# A minibinder for a rice Pol polyprotein domain

The target was the retrovirus-related Pol polyprotein from transposon TNT 1-94-like beta-barrel domain-containing protein of Oryza.

Target sequence: MKALAGQTSKSANVTIGNTRDGSGYDNLPSGFSVNQSTNWWIDIGANVHVCADISLFSSYQVARGSTVLIGNGSHASVHGVGTVDLKFTSGKIVQLKNVQHIPTIDRNLVSGSRLTRDGFKLVFESNKIVLSKHGYFIGKCYECGGLFRFSLSDFLQ

Starting binder: QEEEPEEFDDLKLNKAEIKQFAPYYTKWYNAKMRLRSHRKKGEATKEDYDAFYEAKKEIEAFLQEKKEEKQAERKRKQQ

Computed backbone of the complex, before any changes:
């Protein structure tokens, strides 16, 4: 039974993330995680938020059976759904809701379309994306390796 | 073996519970993926199976305890 807000139906997708094929697990000690990044990236083509690291969630519900289509055409399994709080260097906090927990994803991704649906404005300015809401500054993404990474404070350490 | 246990689908963990859960989840997931990869190659060992089943037992015990705690708290509030 799937009564969760994690209705990550067949149409759920991200575009700039990839999943690891499992070969990296062959040599890891038991209990060691491959996906420990706390960086978050904007994915304009994604319609769901995704997070690899369960420890970043502020609420979490185990959920199995759904998948998210990734940019290479494969499907990644969702292990749970929850909320994640992003604290920007401005001190402002944005709560991401219905974040799909996908332990194999190589990047934590923020959906551009979900942000705009929530009333955020995204403006490209030179080498950055400026995030605002109702005219108030929230934070920025900077270009890193051809992709845009959120500038977040504190819990990244 | 059951691939998709459903008995925990309605269990919602708060921040403190997630902090307790995360190491169990990580240990289980890594053991699961290591066993799966080694089985695919025909190279799975007894140690791979032991690590997986131990981690699986630990994570299921944690989730069951939290489920029972939340059920007991709900029952008390109904008095």
């Amino acid at each position: 039974m799937k009564a969760l807000a994690g209705q990550t139906s067949k149409s759920a997708n991200v575009t700039i993330g990839n999943t690891r094929d499992g070969s990296g697990y062959d040599n890891l000690p038991s209990g060691f995680s491959v996906n420990q990044s706390t960086n978050w990236w904007i994915d304009i083509g994604a319609n769901v938020h995704v997070c690899a690291d369960i420890s970043l969630f502020s609420s979490y519900q185990v959920a199995r059976g759904s998948t998210v289509l990734i940019g290479n055409g494969s499907h990644a399994s969702v292990h749970g759904v929850g909320t994640v709080d992003l604290k920007f260097t401005s001190g402002k906090i944005v709560q991401l809701k219905n974040v799909q927990h996908i332990p194999t994803i190589d990047r934590n991704l923020v959906s551009g379309s979900r942000l705009t649906r929530d009333g955020f404005k995204l403006v490209f300015e030179s080498n950055k994306i400026v995030l605002s809401k109702h005219g108030y500054f929230i934070g920025k993404c900077y270009e890193c390796g051809g992709l845009f990474r959120f500038s977040l404070s504190d819990f990244l350490q | 073996q059951e691939e998709e246990p459903e008995e925990f689908d309605d269990l919602k963990l708060n921040k403190a519970e997630i902090k307790q859960f995360a190491p169990y989840y990580t240990k289980w997931y890594n053991a699961k993926m290591r066993l799966r990869s080694h089985r695919k190659k025909g190279e799975a060992t007894k140690e791979d199976y032991d690590a997986f089943y131990e981690a699986k037992k630990e994570i299921e015990a944690f989730l069951q305890e939290k489920k029972e705690e939340k059920q007991a708290e709900r029952k008390r509030k109904q008095q």

All structures and effects described here came from computational prediction and may not reflect real binding.

## The binder helix and its neighboring strand

In the first trial, the sequence containing p.Lys27Arg and p.Lys41Arg was predicted to bind about as tightly as the reference, meaning the best design so far, here the starting binder. Neither side chain at binder position 27 made steady target contact. Arg41 preserved the positive charge and the salt bridge to target Asp26.

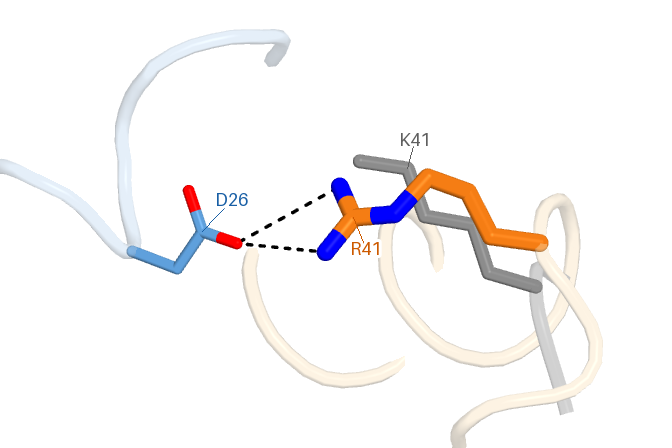
The p.Lys41Arg change beside target Asp26, with the old side chain gray, the new one orange and the target blue. Throughout, dashed lines are the polar contacts of just the one model drawn; the text follows the consensus of the predictions, so the two can differ.

The pair p.Leu13Ile and p.Ile18Phe was highly unfavorable for predicted binding. In the reference, binder Leu13 made a backbone hydrogen bond with target Tyr60, while Ile18 nestled against target Ile54 and the stretch from Phe57 to Tyr60. The variant could not be placed reliably. An aromatic ring may have been too bulky at position 18, but the changes were not separated.

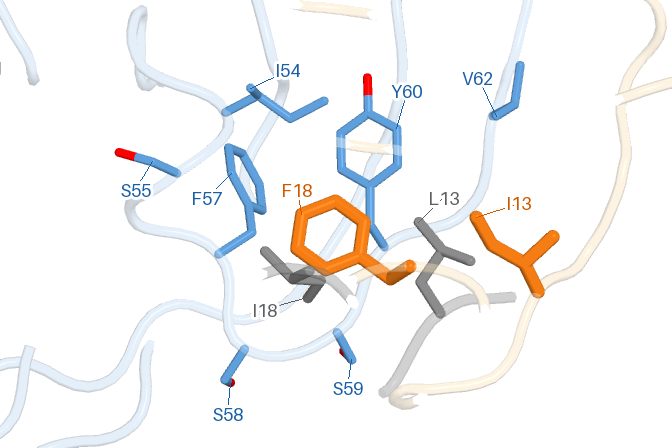
The p.Leu13Ile and p.Ile18Phe changes near target Ile54, Phe57, Tyr60 and Val62.

Against the reference, p.Tyr25Phe gave stronger predicted binding. Binder Tyr25 had rested against target Ile54, His79 and His101 and hydrogen-bonded to His79. Phenylalanine lost that bond, kept the packing and also reached target Pro103, while binder Asn30 met the target's own Tyr25. The site around the ring appeared to value nonpolar packing over a hydroxyl group. This variant became the reference.

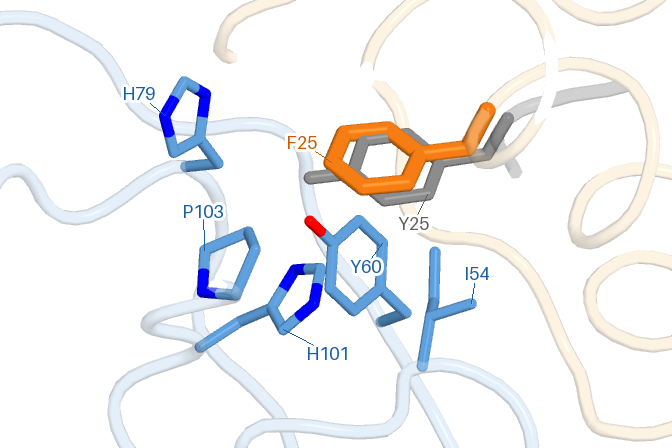
The p.Tyr25Phe change among target Ile54, Tyr60, His79, His101 and Pro103.

When it came to p.His38Lys, modelled binding stayed about where it was. Both side chains only grazed target Asp26, so the added positive charge brought no salt bridge. Elsewhere, binder Lys12 gained contact with target Gln61.

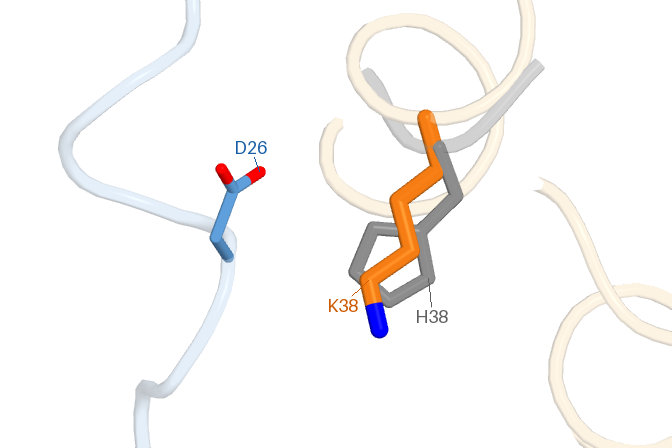
The p.His38Lys change beside target Asp26.

The sequence containing p.Ile18His was predicted to bind far more loosely. Histidine hydrogen-bonded to the backbone of target Ile54 and Phe57 but lost isoleucine's packing against Ser58 and Ser59. The binder shifted, gaining contacts with target Phe32, Val34 and Ser55 while losing the backbone hydrogen bonds from its own Asp9, Leu13 and Lys15. A polar ring in this partly hydrophobic site probably pushed the binder out of alignment with the target strand.

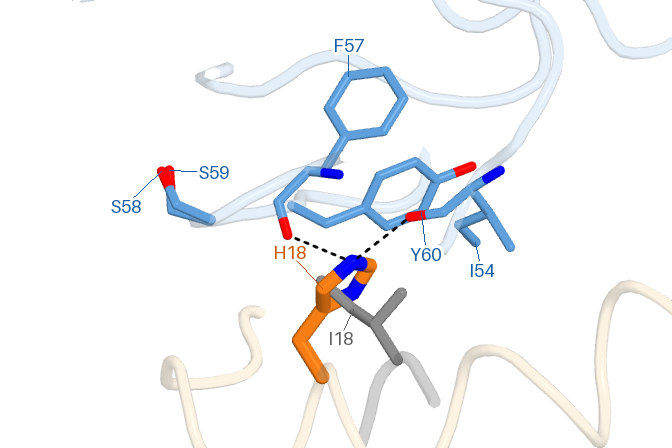
The p.Ile18His change among target Ile54 and Phe57 through Tyr60.

The change p.Lys27Asn was neutral for predicted binding. Lysine had merely brushed target Ser30 and Gly31, and asparagine made no lasting contact, suggesting there was little to lose.

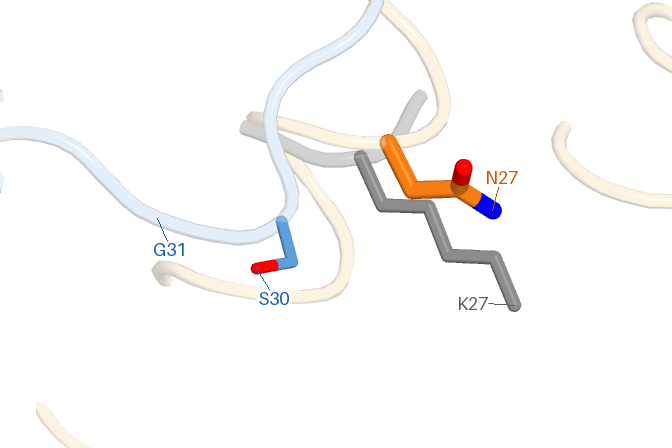
The p.Lys27Asn change near target Ser30 and Gly31.

Compared with the reference, p.Asp10Ile with p.Met33Trp gave much weaker predicted binding. Binder Asp10 had lightly touched target Gln61, and Met33 had lain against target Tyr25. No dependable arrangement emerged for the variant, so contacts could not show which of the larger side chains was responsible.

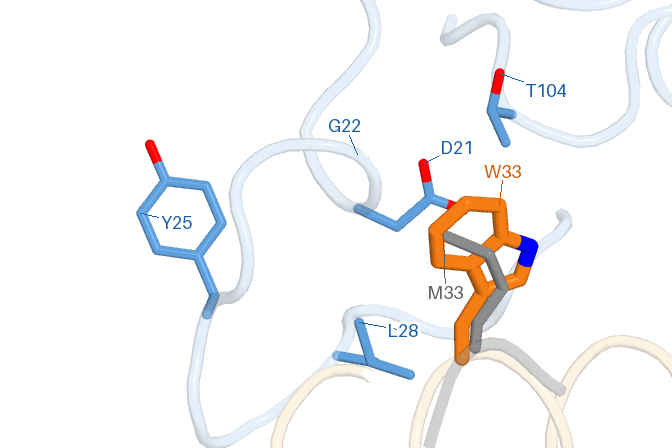
The p.Met33Trp change near target Asp21, Gly22, Tyr25, Leu28 and Thr104.

With p.Arg34Tyr, computed binding held roughly steady. Arginine had contacted target Asp26 and hydrogen-bonded to its backbone. Tyrosine leaned instead on target Tyr25, which binder Asn30 released, and binder Glu6 gained a salt bridge to target Arg64. These exchanges may have balanced out. The reference still carried only p.Tyr25Phe.

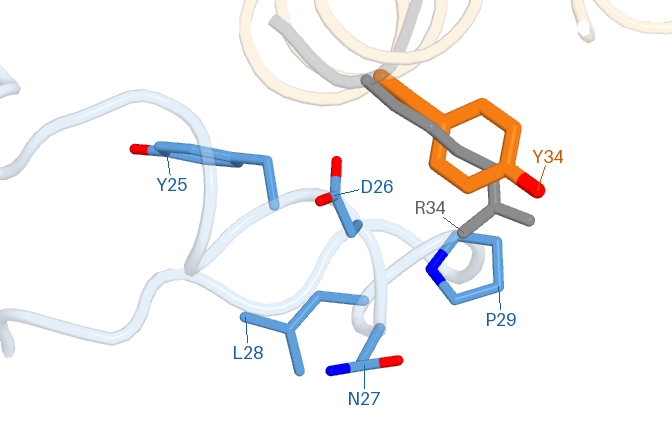
The p.Arg34Tyr change beside target Tyr25 through Pro29.

## The target strand and the helix face

The sequence containing p.Glu4Leu and p.Asp10Gly was predicted to bind more tightly. Binder Leu4 just reached target Arg64, where glutamate had made no steady contact. Gly10 replaced aspartate's glancing contact with target Gln61 by a backbone hydrogen bond to Val62. As the binder shifted, its Leu11 also paired with and packed against Val62, and its Lys12 met Gln61. Binder Asp9, Phe21 and Asn30 gave up interactions with target Gln61, Tyr60 and Tyr25, respectively.

Glycine's backbone freedom plausibly let the strand pairing extend, although neither change was tested alone. Both were carried into the new reference.

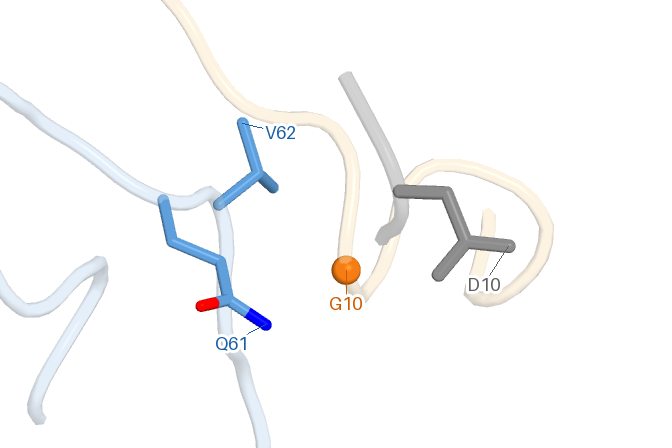
The p.Asp10Gly change beside target Gln61 and Val62.

The change p.Ile18Val was neutral for modelled binding. The shorter valine held on to target Ile54 and Phe57 but no longer packed against Ser58, Ser59 or Tyr60. A branched aliphatic side chain seemed to matter more here than isoleucine's full reach.

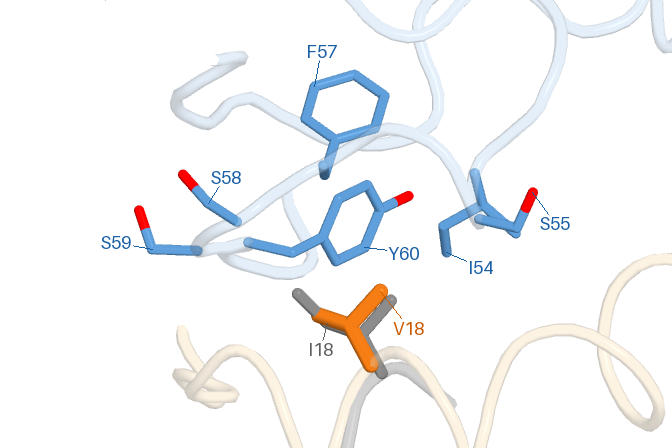
The p.Ile18Val change among target Ile54, Ser55 and Phe57 through Tyr60.

Against the reference, p.Glu6Asp with p.Arg34Lys was equivalent in predicted binding. Binder Asp6 retained the negative charge and the salt bridge to target Arg64. Lys34 lost arginine's hydrogen bond to the backbone of target Ser30, a bond that therefore appeared dispensable.

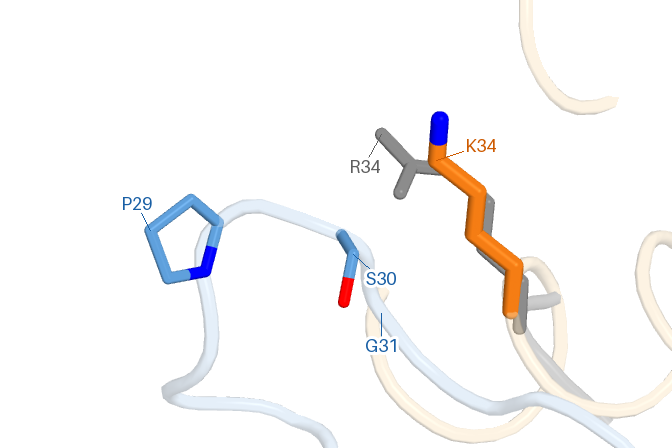
The p.Arg34Lys change near target Pro29, Ser30 and Gly31.

As for p.Tyr29Phe, expected binding stayed much the same. Either ring lay against target Phe32, Val34, His79, Pro103 and Thr104, suggesting that the hydroxyl added little to this broad contact.

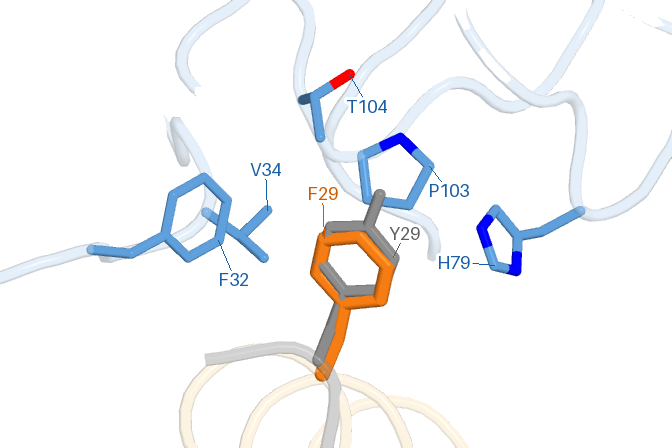
The p.Tyr29Phe change among target Phe32, Val34, His79, Pro103 and Thr104.

The sequence containing p.Phe21Met was predicted to bind with essentially unchanged tightness. Methionine took over the ring's contact with target Ile54, and binder Tyr29 gained a hydrogen bond to target His79. A flexible hydrophobic chain apparently served as well as an aromatic one.

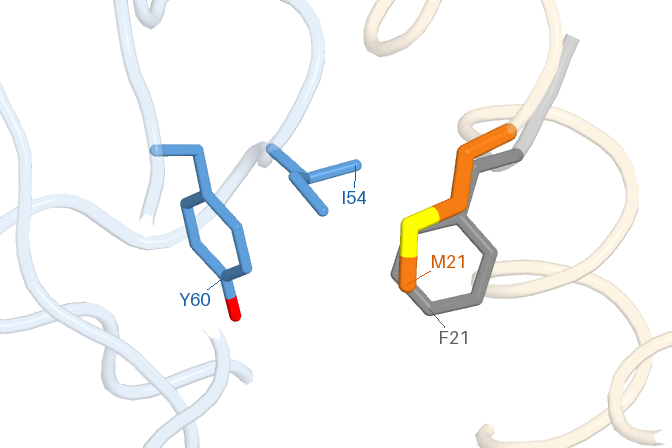
The p.Phe21Met change beside target Ile54 and Tyr60.

The pair p.Lys15Asp and p.Ala22Arg was strongly unfavorable for computed binding. Binder Lys15 had packed against target Ser58, whereas aspartate only skimmed Phe57 and Ser58. Arg22 added target Ile54 to alanine's contact with Ser55, but binder Tyr29 and Asn30 lost packing against the target loop from Phe32 to Val34. Charge reversal at position 15, bulk at position 22, or both may have unsettled the helix.

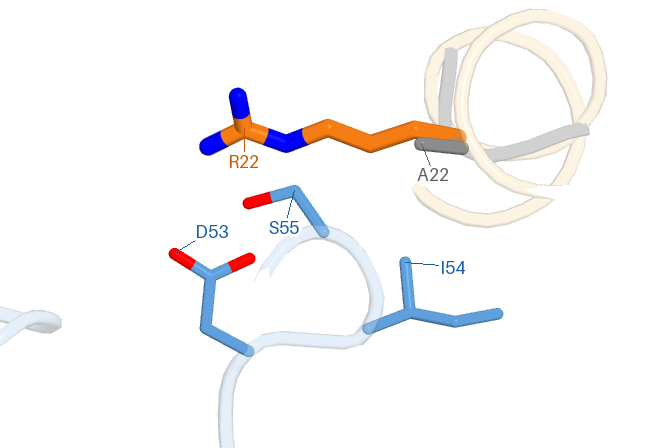
The p.Ala22Arg change near target Asp53, Ile54 and Ser55.

Relative to the reference, p.Leu13Val with p.Phe25Tyr gave weaker predicted binding. Binder Val13 kept the backbone bond to target Tyr60 and added packing there. Binder Tyr25 regained its hydrogen bond to target His79 and touched Ile54, but lost packing against His79 and Pro103. Despite gains elsewhere, binder Leu11, Ile18 and Tyr29 each lost a hydrophobic contact. The result agreed with the earlier preference for phenylalanine, though valine may have contributed.

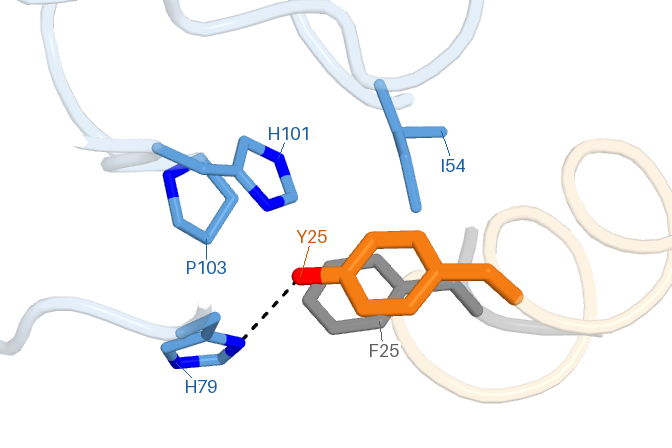
The p.Phe25Tyr change among target Ile54, His79, His101 and Pro103.

## The amino-terminal loop and nearby positions

When it came to p.Pro5Glu, predicted binding hardly moved. Like proline, glutamate only brushed target Arg64, forming no salt bridge. Binder Asn30 traded packing on target Ser33 for Phe32, and binder Arg34 lost its bond to target Ser30.

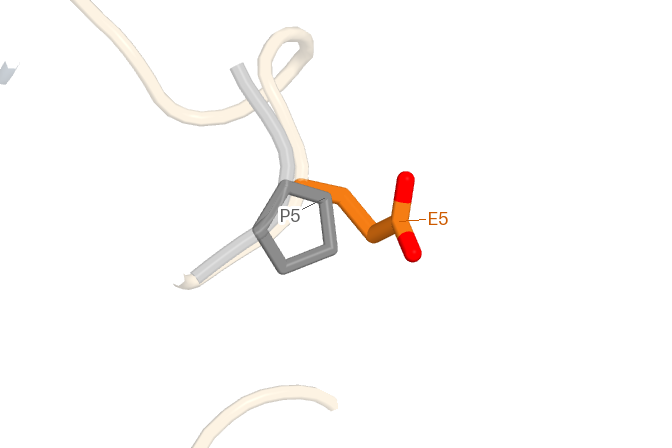
The p.Pro5Glu change, with no target residue near enough to draw.

The sequence containing p.Phe8Ile and p.Lys12Val was predicted to bind more loosely. Local contacts did not explain this: binder position 8 still grazed target Val62, and position 12 still rested on Gln61. The effect may have been indirect, since binder Leu11 lost packing against target Val62, as did binder Tyr29 against target Phe32 and Val34.

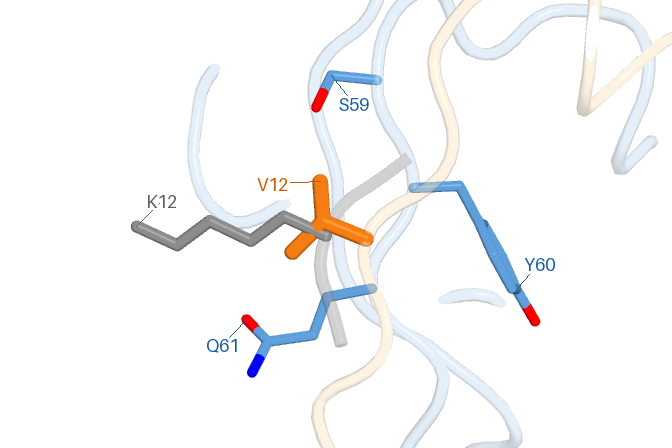
The p.Lys12Val change beside target Ser59, Tyr60 and Gln61.

The pair p.Pro5Asp and p.Ile18His was very unfavorable for predicted binding. Binder Pro5 had scarcely reached target Arg64, whereas Ile18 had sat against target Ile54 and Phe57 through Tyr60. The variant's placement was uncertain. Histidine was the likelier cause, having been damaging on its own earlier.

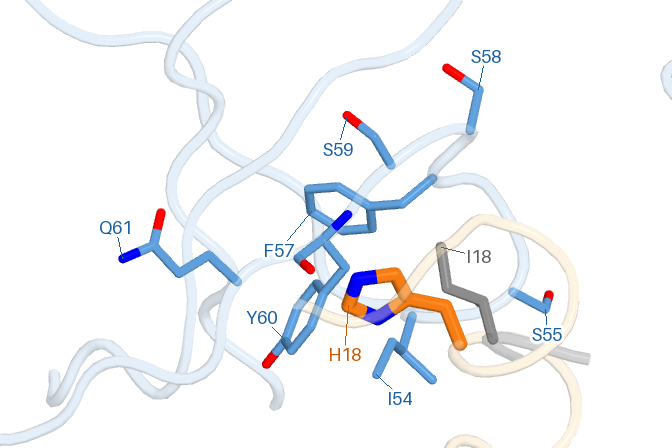
The p.Ile18His change, with the variant laid onto the reference pose, near target Ile54, Ser55 and Phe57 through Gln61.

## The interface as a whole

The best design carried p.Glu4Leu, p.Asp10Gly and p.Tyr25Phe. Its predicted binding was far better than that of the starting binder, and its interface was modelled with confidence.

Final binder: QEELPEEFDGLKLNKAEIKQFAPYFTKWYNAKMRLRSHRKKGEATKEDYDAFYEAKKEIEAFLQEKKEEKQAERKRKQQ

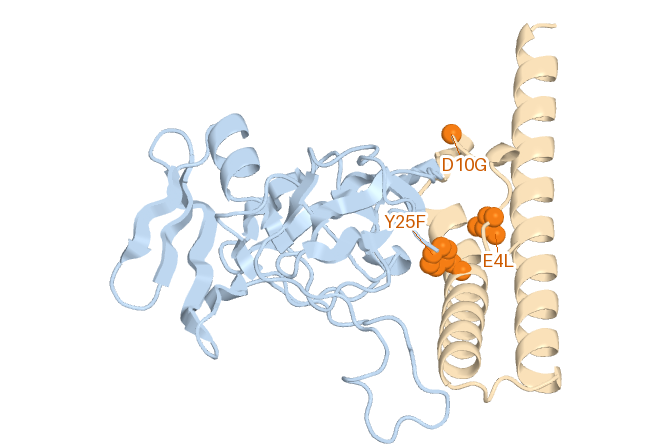
The final complex, with the target pale blue, the binder pale orange and the side chains that differ from the start as orange spheres.

The predictions favored a binder strand, residues 10 to 13, whose backbone paired with target Tyr60 and Val62, with glycine at position 10 (tested only alongside Leu4). On the binder helix, they favored isoleucine or valine at 18 against target Ile54 and Phe57, and phenylalanine at 25 against target His79, His101 and Pro103. They accepted phenylalanine or methionine at 21, tyrosine or phenylalanine at 29, and either acidic residue at 6 opposite target Arg64. Binder positions 27, 34, 38 and 41 tolerated the replacements tried.

The predictions disfavored histidine at 18 most clearly, and also tyrosine at 25. Phenylalanine at 18, tryptophan at 33, aspartate at 15, arginine at 22, and isoleucine or valine substitutions at 8, 10, 12 and 13 appeared only in unfavorable pairs, so they warranted caution without individual blame.